# A minibinder for a PemK/MazF family toxin

Our target is a type II toxin-antitoxin system PemK/MazF family toxin from Limosilactobacillus.

Target sequence: MNRFQAPKQGDILWVNLNPTQGYEQQGKRPVLVVSNDDFNELCGGMVKIASITSTMRPFPLHVQVPAGLPIHGMVKLEQERSVDLSYRGYDYACHTDSQFMAKVLKIIGRTY

Starting binder: ESRLERAMLNDAPPAVRRELRRYLREFKRKNAKNGRVSRRALIEAYRHFQDRIRPERLAELLQ

Predicted complex (target, then binder):
């Protein structure tokens, strides 16, 4: 019986990214899961995410969240980071499509 | 090469996969206890690898 479900690549989640105590009331931010499904399932709750901002200023590594989703804004790919979701918890918001994720992964690859 | 390690390698961008494979192999040789390295240790090693190699590249791209 599985109680925890690893997120999928391309999910948008609400996650509290504040490492200090008191986060349960505020501080949840939308993030895009960029790590692949096998990594998400096998790495102990560790996933790689990129934050989403409502600021719409042009920036080379920002990619707009696709239209038609309940989450709006720009994915900040320069701010990709690893987080432990088994510790932080998360709420599911929505799932993006594979064409969007192919664009995202191409841009992430250029940062290495 | 374990299933966990393959997940890490496939998660990494193609350009750094050979370097990551070498890093993980060396990490395991240096850090084995009783012939084993824990899953938590490997996960932390992968995080450390990624944190070390990106910052300089990002600085170049944002110039």
């Amino acid at each position: 019986m599985n109680r925890f479900q690893a997120p999928k690549q391309g999910d948008i989640l609400w996650v509290n990214l504040n490492p200090t105590q008191g986060y349960e009331q505020q501080g949840k931010r939308p993030v895009l899961v960029v790590s692949n499904d096998d990594f998400n399932e096998l790495c102990g709750g560790m996933v790689k995410i990129a934050s989403i901002t409502s600021t719409m200023r042009p920036f080379p590594l920002h990619v707009q969240v696709p239209a038609g989703l309940p989450i709006h804004g720009m994915v900040k790919l320069e701010q990709e980071r690893s987080v432990d979701l088994s510790y932080r918890g998360y709420d599911y918001a929505c799932h993006t499509d594979s064409q969007f994720m192919a664009k995202v992964l191409k841009i992430i690859g250029r940062t290495y | 090469e374990s299933r966990l390690e393959r997940a890490m390698l496939n998660d990494a961008p193609p350009a750094v996969r050979r370097e990551l494979r070498r890093y993980l192999r060396e990490f395991k040789r240096k850090n084995a206890k009783n012939g084993r390295v824990s899953r938590r240790a490997l996960i932390e090693a992968y995080r450390h690898f990624q944190d070390r190699i990106r910052p300089e590249r990002l600085a170049e791209l944002l110039q």

Every structure here, and every verdict on whether binding rises, falls or holds, is computed rather than measured.

## Helix 3 against the target's Glu80, Met46 and Tyr112

We begin with Asn31His/Arg54Lys. The binder's Asn31, in helix 2, has no lasting contact. Its Arg54, in helix 3, forms a salt bridge with the target's Glu80, hydrogen bonds to Thr111 and the Leu77 backbone, and rests against Tyr112. Predicted affinity is far lower than for the starting design. No reliable bound arrangement emerges. We might suspect position 54, but this pair cannot settle the matter.

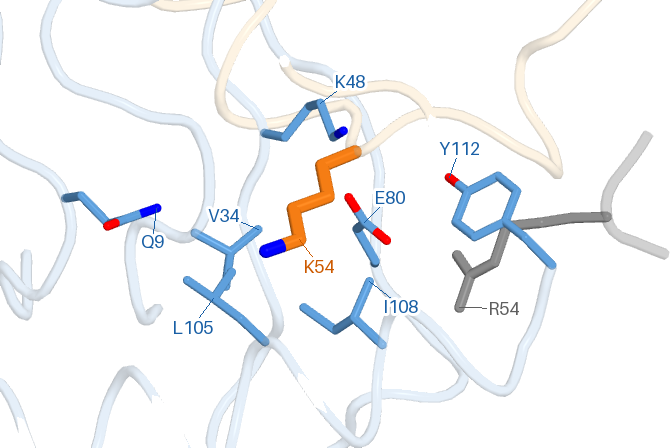
Arg54Lys overlaid on the earlier pose, with the old side chain gray, the new one orange, and target residues, including Lys48, Glu80 and Tyr112, blue. The close-ups each come from a single predicted structure, whose polar contacts are dashed; the text goes by what most predictions agree on, which may be fewer bonds.

Now take Ile43Asp, also in helix 3, where the isoleucine nestles against the target's Cys43 and Met46. This mutant underperforms badly in silico and cannot be placed on the target with confidence. The likely trouble is that a carboxylate must shed water to sit against those largely nonpolar side chains, and gets little in return.

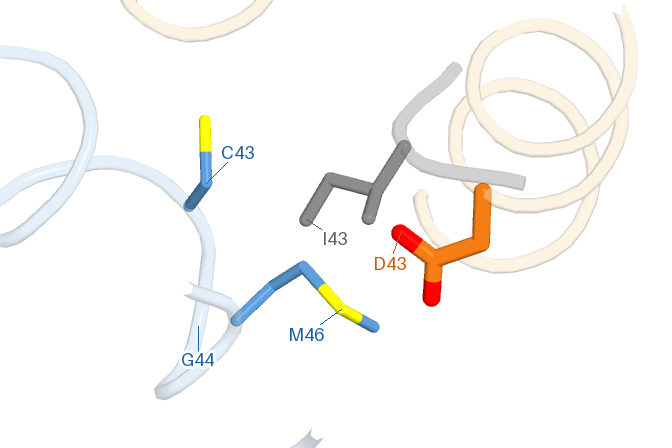
Ile43Asp overlaid on the earlier pose, beside the target's Cys43, Gly44 and Met46.

What about Arg54Lys alone, replacing the arginine that pairs with the target's Glu80? The modelled interaction gets much weaker, again with no dependable complex, so this replacement is enough to undo the starting design. Lysine keeps the charge, which suggests that this particular sequence relies on arginine's reach or its broader hydrogen bonding.

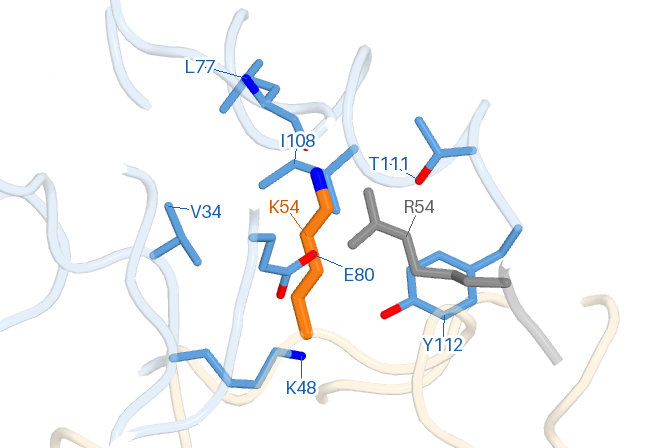
Arg54Lys overlaid on the earlier pose, among the target's Leu77, Glu80, Thr111 and Tyr112.

One helical turn away we have Gln50Met. The glutamine lies against the target's Lys48 and hydrogen bonds to Tyr112. The mutant outperforms the start in silico and becomes our working design. Methionine trades those contacts for packing against the target's Tyr112, and a flexible, nonpolar side chain plausibly suits that ring. Other contacts shift too: the binder's Val16 now reaches the same tyrosine and its Tyr46 meets target Met46, while its Met8 leaves target Phe39 and its Arg57 loses a hydrogen bond to the target's Arg110 backbone.

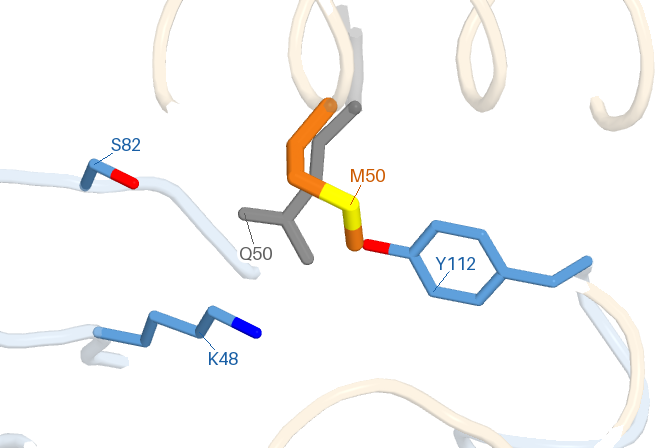
Gln50Met with the target's Lys48, Ser82 and Tyr112.

With Met50 in place, we revisit Arg54Lys. The arginine still engages the target's Leu77, Glu80, Thr111 and Tyr112. Predicted affinity is essentially unchanged, and the working design keeps arginine. Lysine preserves the salt bridge, the bond to the target's Leu77 backbone and the packing on Tyr112, though not the bond to Thr111. Only Met50 separates this mutant from the earlier Arg54Lys, so methionine seems to steady the interface enough to tolerate lysine.

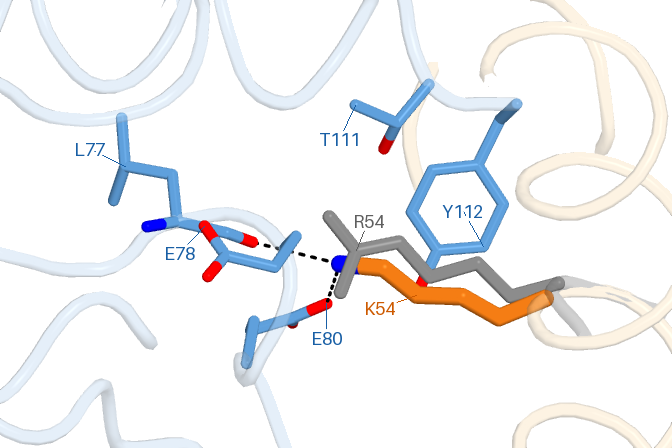
Arg54Lys with the target's Leu77, Glu78, Glu80, Thr111 and Tyr112.

## Around the target's Asn36, Phe39 and Leu42

Next comes Ala12Ile/Arg39Phe. The binder's Ala12, in a loop, only grazes target Lys48, while its Arg39, in helix 3, hydrogen bonds to the backbone of target Leu42. The pair is computed to be strongly unfavorable, and no convincing binding mode appears. A phenylalanine side chain cannot supply that hydrogen bond, and isoleucine may crowd the loop; either could be responsible.

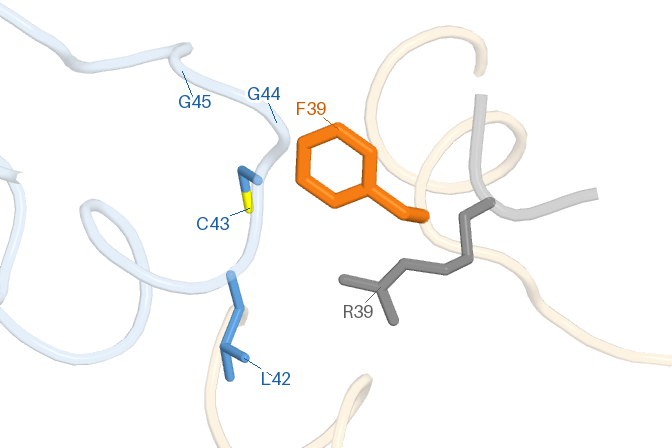
Arg39Phe overlaid on the earlier pose, near the target's Leu42, Cys43, Gly44 and Gly45.

Consider Leu4Phe/Arg39Leu/Leu58Val/Leu61Met. In helix 1, Leu4 touches the target's Leu42 and Cys43. In helix 3, Arg39 bonds to the target's Leu42 backbone, and the binder's Leu58 and Leu61 lean on target Thr111. The modelled interaction weakens sharply, leaving no trustworthy structure to inspect. Position 39 again loses its hydrogen-bonding side chain, which is suggestive, but the other replacements may matter as much.

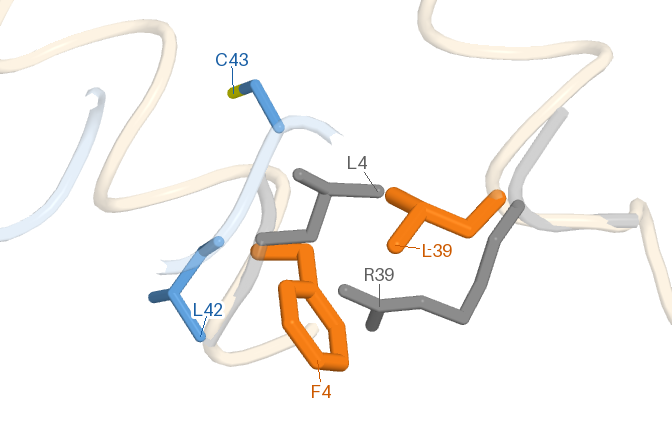
Leu4Phe/Arg39Leu overlaid on the earlier pose, beside the target's Leu42 and Cys43.

Ala7Val/Asp11Gln changes neighboring turns of helix 1. Ala7 touches target Asp38. Asp11 sits against the target's Ser35, Asn36 and Phe39, bonds to the Asn36 backbone and forms a salt bridge with Lys48. Predicted affinity is higher, and both replacements join the working design. Valine extends to target Phe39. Glutamine gives up the salt bridge but keeps the backbone bond and adds one to the side chain of target Asn36. Together, these gains apparently outweigh the lost charge pair and some contacts lost elsewhere, though we cannot divide the credit.

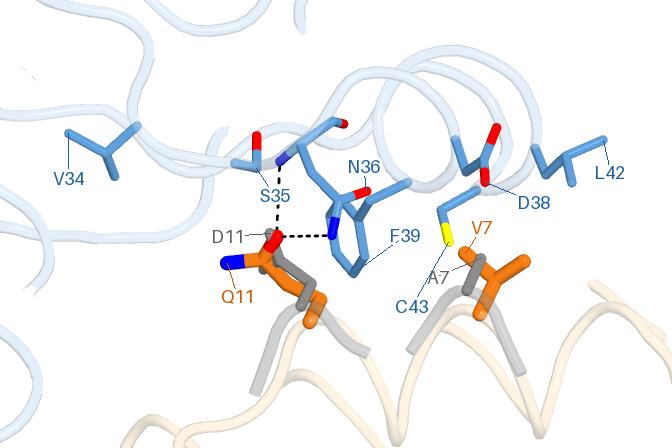
Ala7Val/Asp11Gln with the target's Ser35, Asn36, Asp38 and Phe39.

We turn to Val7Ala/Gln11His/His48Lys/Arg57Lys. Val7 and Gln11 make the contacts we just met. In helix 3, His48 has no stable partner, while Arg57 lies along the target's Thr111 and Tyr112 and bonds to the Tyr112 backbone. In silico, this mutant underperforms by a wide margin. Alanine no longer reaches target Phe39, histidine packs without bonding to target Asn36, and the binder's Lys57 loses the backbone bond; position 48 stays unengaged. Helix 1 regains some packing elsewhere, but that seems a poor exchange for the hydrogen bonds.

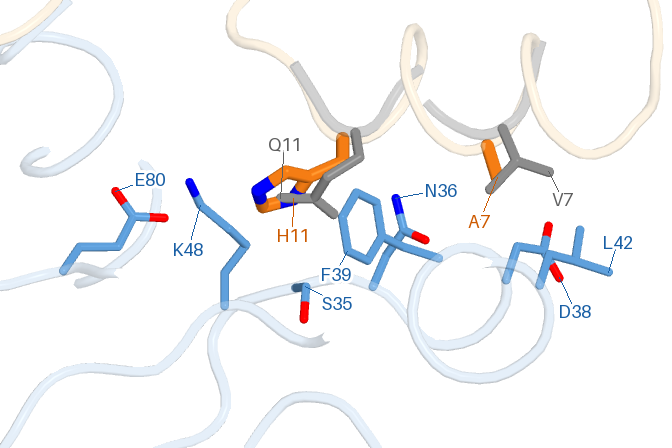
Val7Ala/Gln11His with the target's Ser35, Asn36, Asp38, Phe39 and Lys48.

## Along the face of helix 3

Our next mutant is Asn10Asp/Tyr46Val/Ile53Val/Arg57Trp. Asn10, in helix 1, just brushes target Asn36. Tyr46 covers the target's Phe39 and Met46, and the binder's Ile53 and Arg57 both meet target Tyr112. The combination is computed to be highly unfavorable, and the binder docks differently. Its Asp10 pairs with target Arg110, its Val46 lands on the target's Phe59 and Pro60, and positions 53 and 57 lose steady contact. Probably the original face no longer fits, so the new contacts reflect displacement.

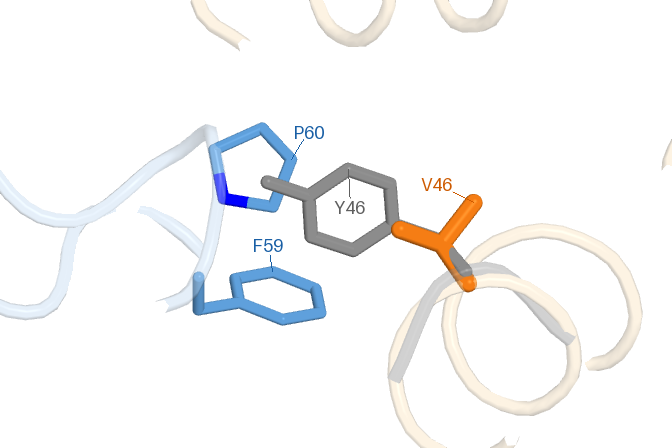
Tyr46Val near the target's Phe59 and Pro60, with the old binder overlaid on the new pose.

Then we have Arg3Met/Arg47Gly/Asp51Glu/Leu58Val. Arg3, in helix 1, touches target Leu42. Arg47 lies across the target's Met46 and Ser82 and bonds to that serine's backbone. The binder's Asp51 skims the same serine, and its Leu58 meets the target's Glu78 and Thr111. Here the modelled interaction gets weaker. Positions 3, 47 and 51 make no lasting contact, and Val58 hardly reaches its neighbors. Lost packing is a reasonable explanation, and glycine may also loosen the helix.

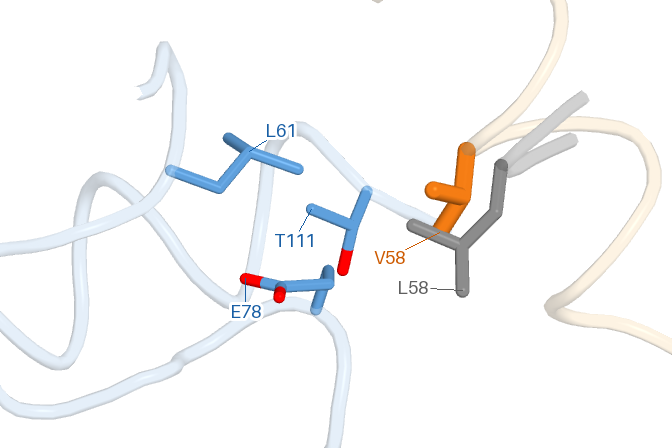
Leu58Val with the target's Leu61, Glu78 and Thr111.

## Helix 1 and its adjoining loop

In Val7Lys/Val16Trp, the first valine rests on the target's Asp38 and Phe39, and the second, in the loop, on target Tyr112. Predicted affinity is much lower, with no well-defined complex. You might expect lysine to welcome a nearby aspartate, but its charge may sit poorly beside the phenylalanine, and tryptophan may be too bulky for the loop.

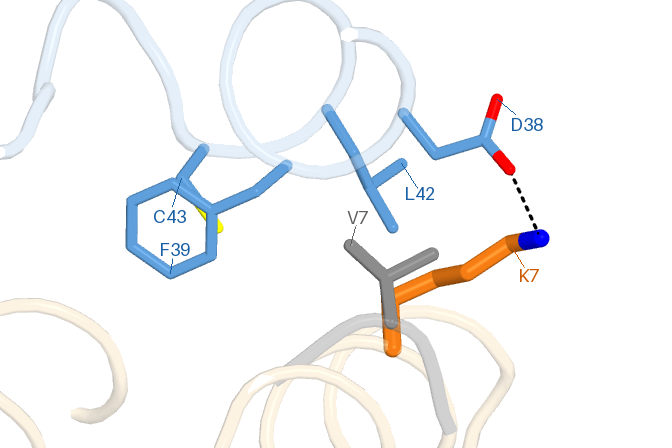
Val7Lys with the target's Asp38, Phe39, Leu42 and Cys43.

Now for Arg3Gln/Asn10Asp/Gln11Val/Arg57Lys. Recall that Arg3 touches target Leu42, Asn10 grazes target Asn36, Gln11 bonds to that asparagine, and Arg57 bonds to the target's Tyr112 backbone. This mutant greatly underperforms in silico. The binder's Gln3 keeps its contact and its Asp10 has no steady partner, while Val11 and Lys57 pack against the target without hydrogen bonds. The earlier mutant combining Gln11His with Arg57Lys lost the same bonds, so they probably matter, though we cannot say which position matters more.

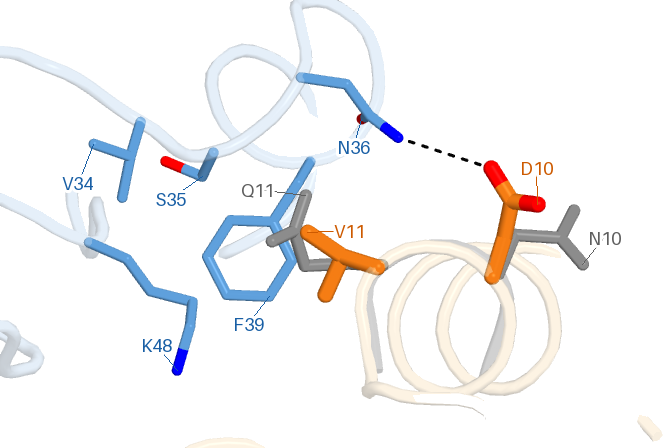
Asn10Asp/Gln11Val with the target's Ser35, Asn36, Phe39 and Lys48.

## The surroundings of the target's Tyr112

We return to Arg54Lys, now alongside Val7, Gln11 and Met50. The arginine still links the target's Leu77, Glu80, Thr111 and Tyr112. The modelled interaction holds about level, and the working design stays as it is. Lysine retains contact with each of those residues and also touches target Glu78, while the binder's Leu62 slips off target Phe59. Preserving the salt bridge and most of the hydrogen bonding likely explains the tolerance.

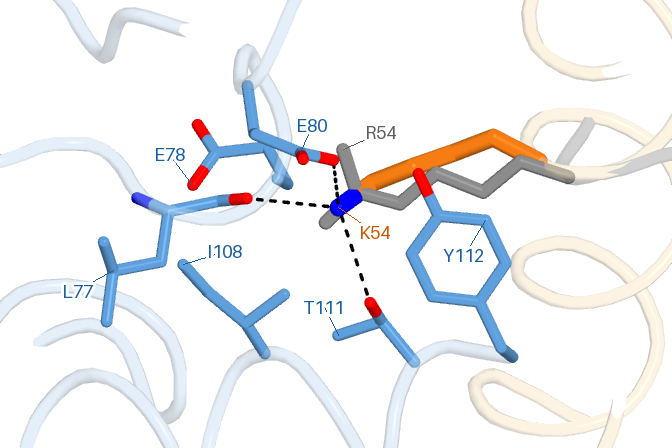
Arg54Lys among the target's Leu77, Glu78, Glu80, Thr111 and Tyr112.

How about Gln11His/Pro13Asp? The glutamine bonds to target Asn36, and the loop proline lies against target Tyr112. Predicted affinity is far lower, and the binder finds no reliable placement. Histidine failed to reproduce glutamine's bonds before, and aspartate replaces a rigid, nonpolar ring with a charge, so both could contribute.

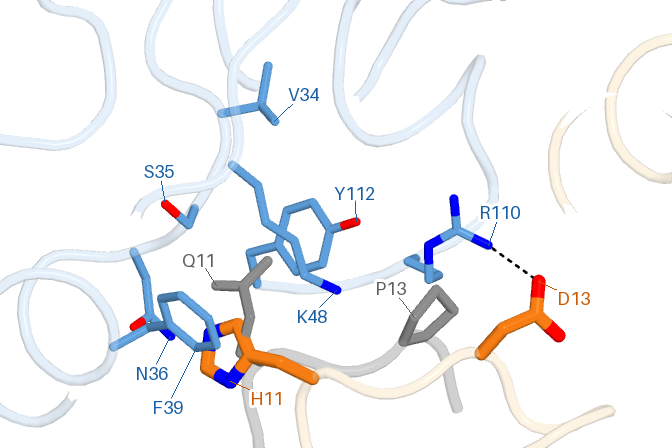
Gln11His/Pro13Asp with the target's Asn36, Phe39, Arg110 and Tyr112.

Take Asn31His/His48Val/Arg54Lys/Leu58Val. The binder's Asn31 and His48 have no steady partners, its Arg54 holds the network around target Glu80, and its Leu58 touches the target's Glu78 and Thr111. The combination is computed to be favorable and becomes the working design. His31 and Val48 remain out of contact, Lys54 keeps the salt bridge, and Val58 touches only target Glu78. Notice the binder's unchanged Asp51: it now forms a salt bridge with target Lys48 and bonds to the backbone and side chain of target Ser82. A small resettling of helix 3 may explain the gain, but no single replacement can claim it.

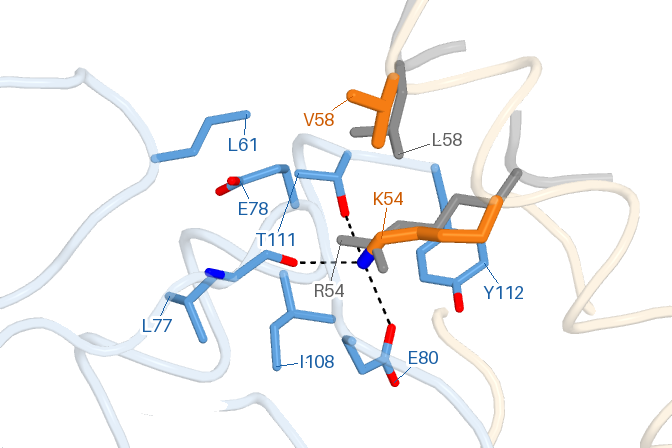
Arg54Lys/Leu58Val with the target's Leu61, Leu77, Glu78, Glu80, Thr111 and Tyr112.

## The whole interface

That mutant is the best overall, with far higher predicted affinity than the start. It carries Ala7Val/Asp11Gln/Asn31His/His48Val/Gln50Met/Arg54Lys/Leu58Val.

Final binder: ESRLERVMLNQAPPAVRRELRRYLREFKRKHAKNGRVSRRALIEAYRVFMDRIKPERVAELLQ

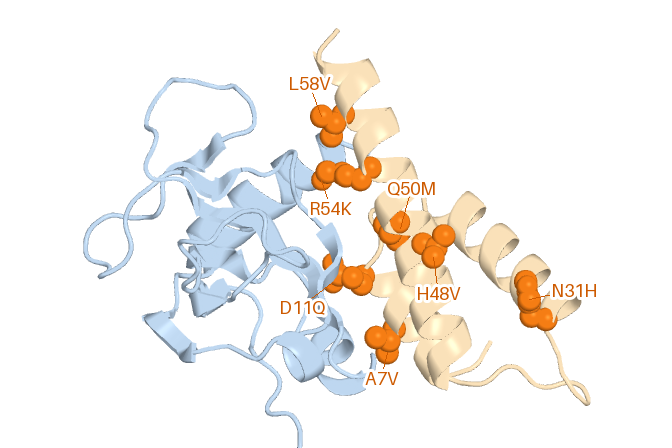
The final complex, with the target pale blue, the binder pale orange, and side chains that differ from the start as orange spheres.

So what does this target want? The predictions favor nonpolar company for its Tyr112, supplied by the binder's Pro13, Val16, Ile53 and Met50, the last being the only gain traced to a single replacement. They also favor covering the target's Phe39, Cys43 and Met46 with hydrophobic or aromatic side chains, here the binder's Leu4, Val7, Ile43 and Tyr46.

Around that packing, they favor well-placed polar groups: glutamine at 11 for target Asn36, arginines at 39 and 57 for the target's backbone, and aspartate at 51 for the target's Lys48 and Ser82. Position 54 offers a positive charge to target Glu80, with lysine tolerated only in designs containing Met50.

The clearest things to avoid are aspartate at binder position 43 and lysine at 54 in the starting sequence. More tentatively, since these came in groups, the predictions disfavor histidine or valine at 11, nonpolar residues at 39, charges at 7 or 13, tryptophan at 16, replacing Arg57, and trimming the large side chains at 46 and 47.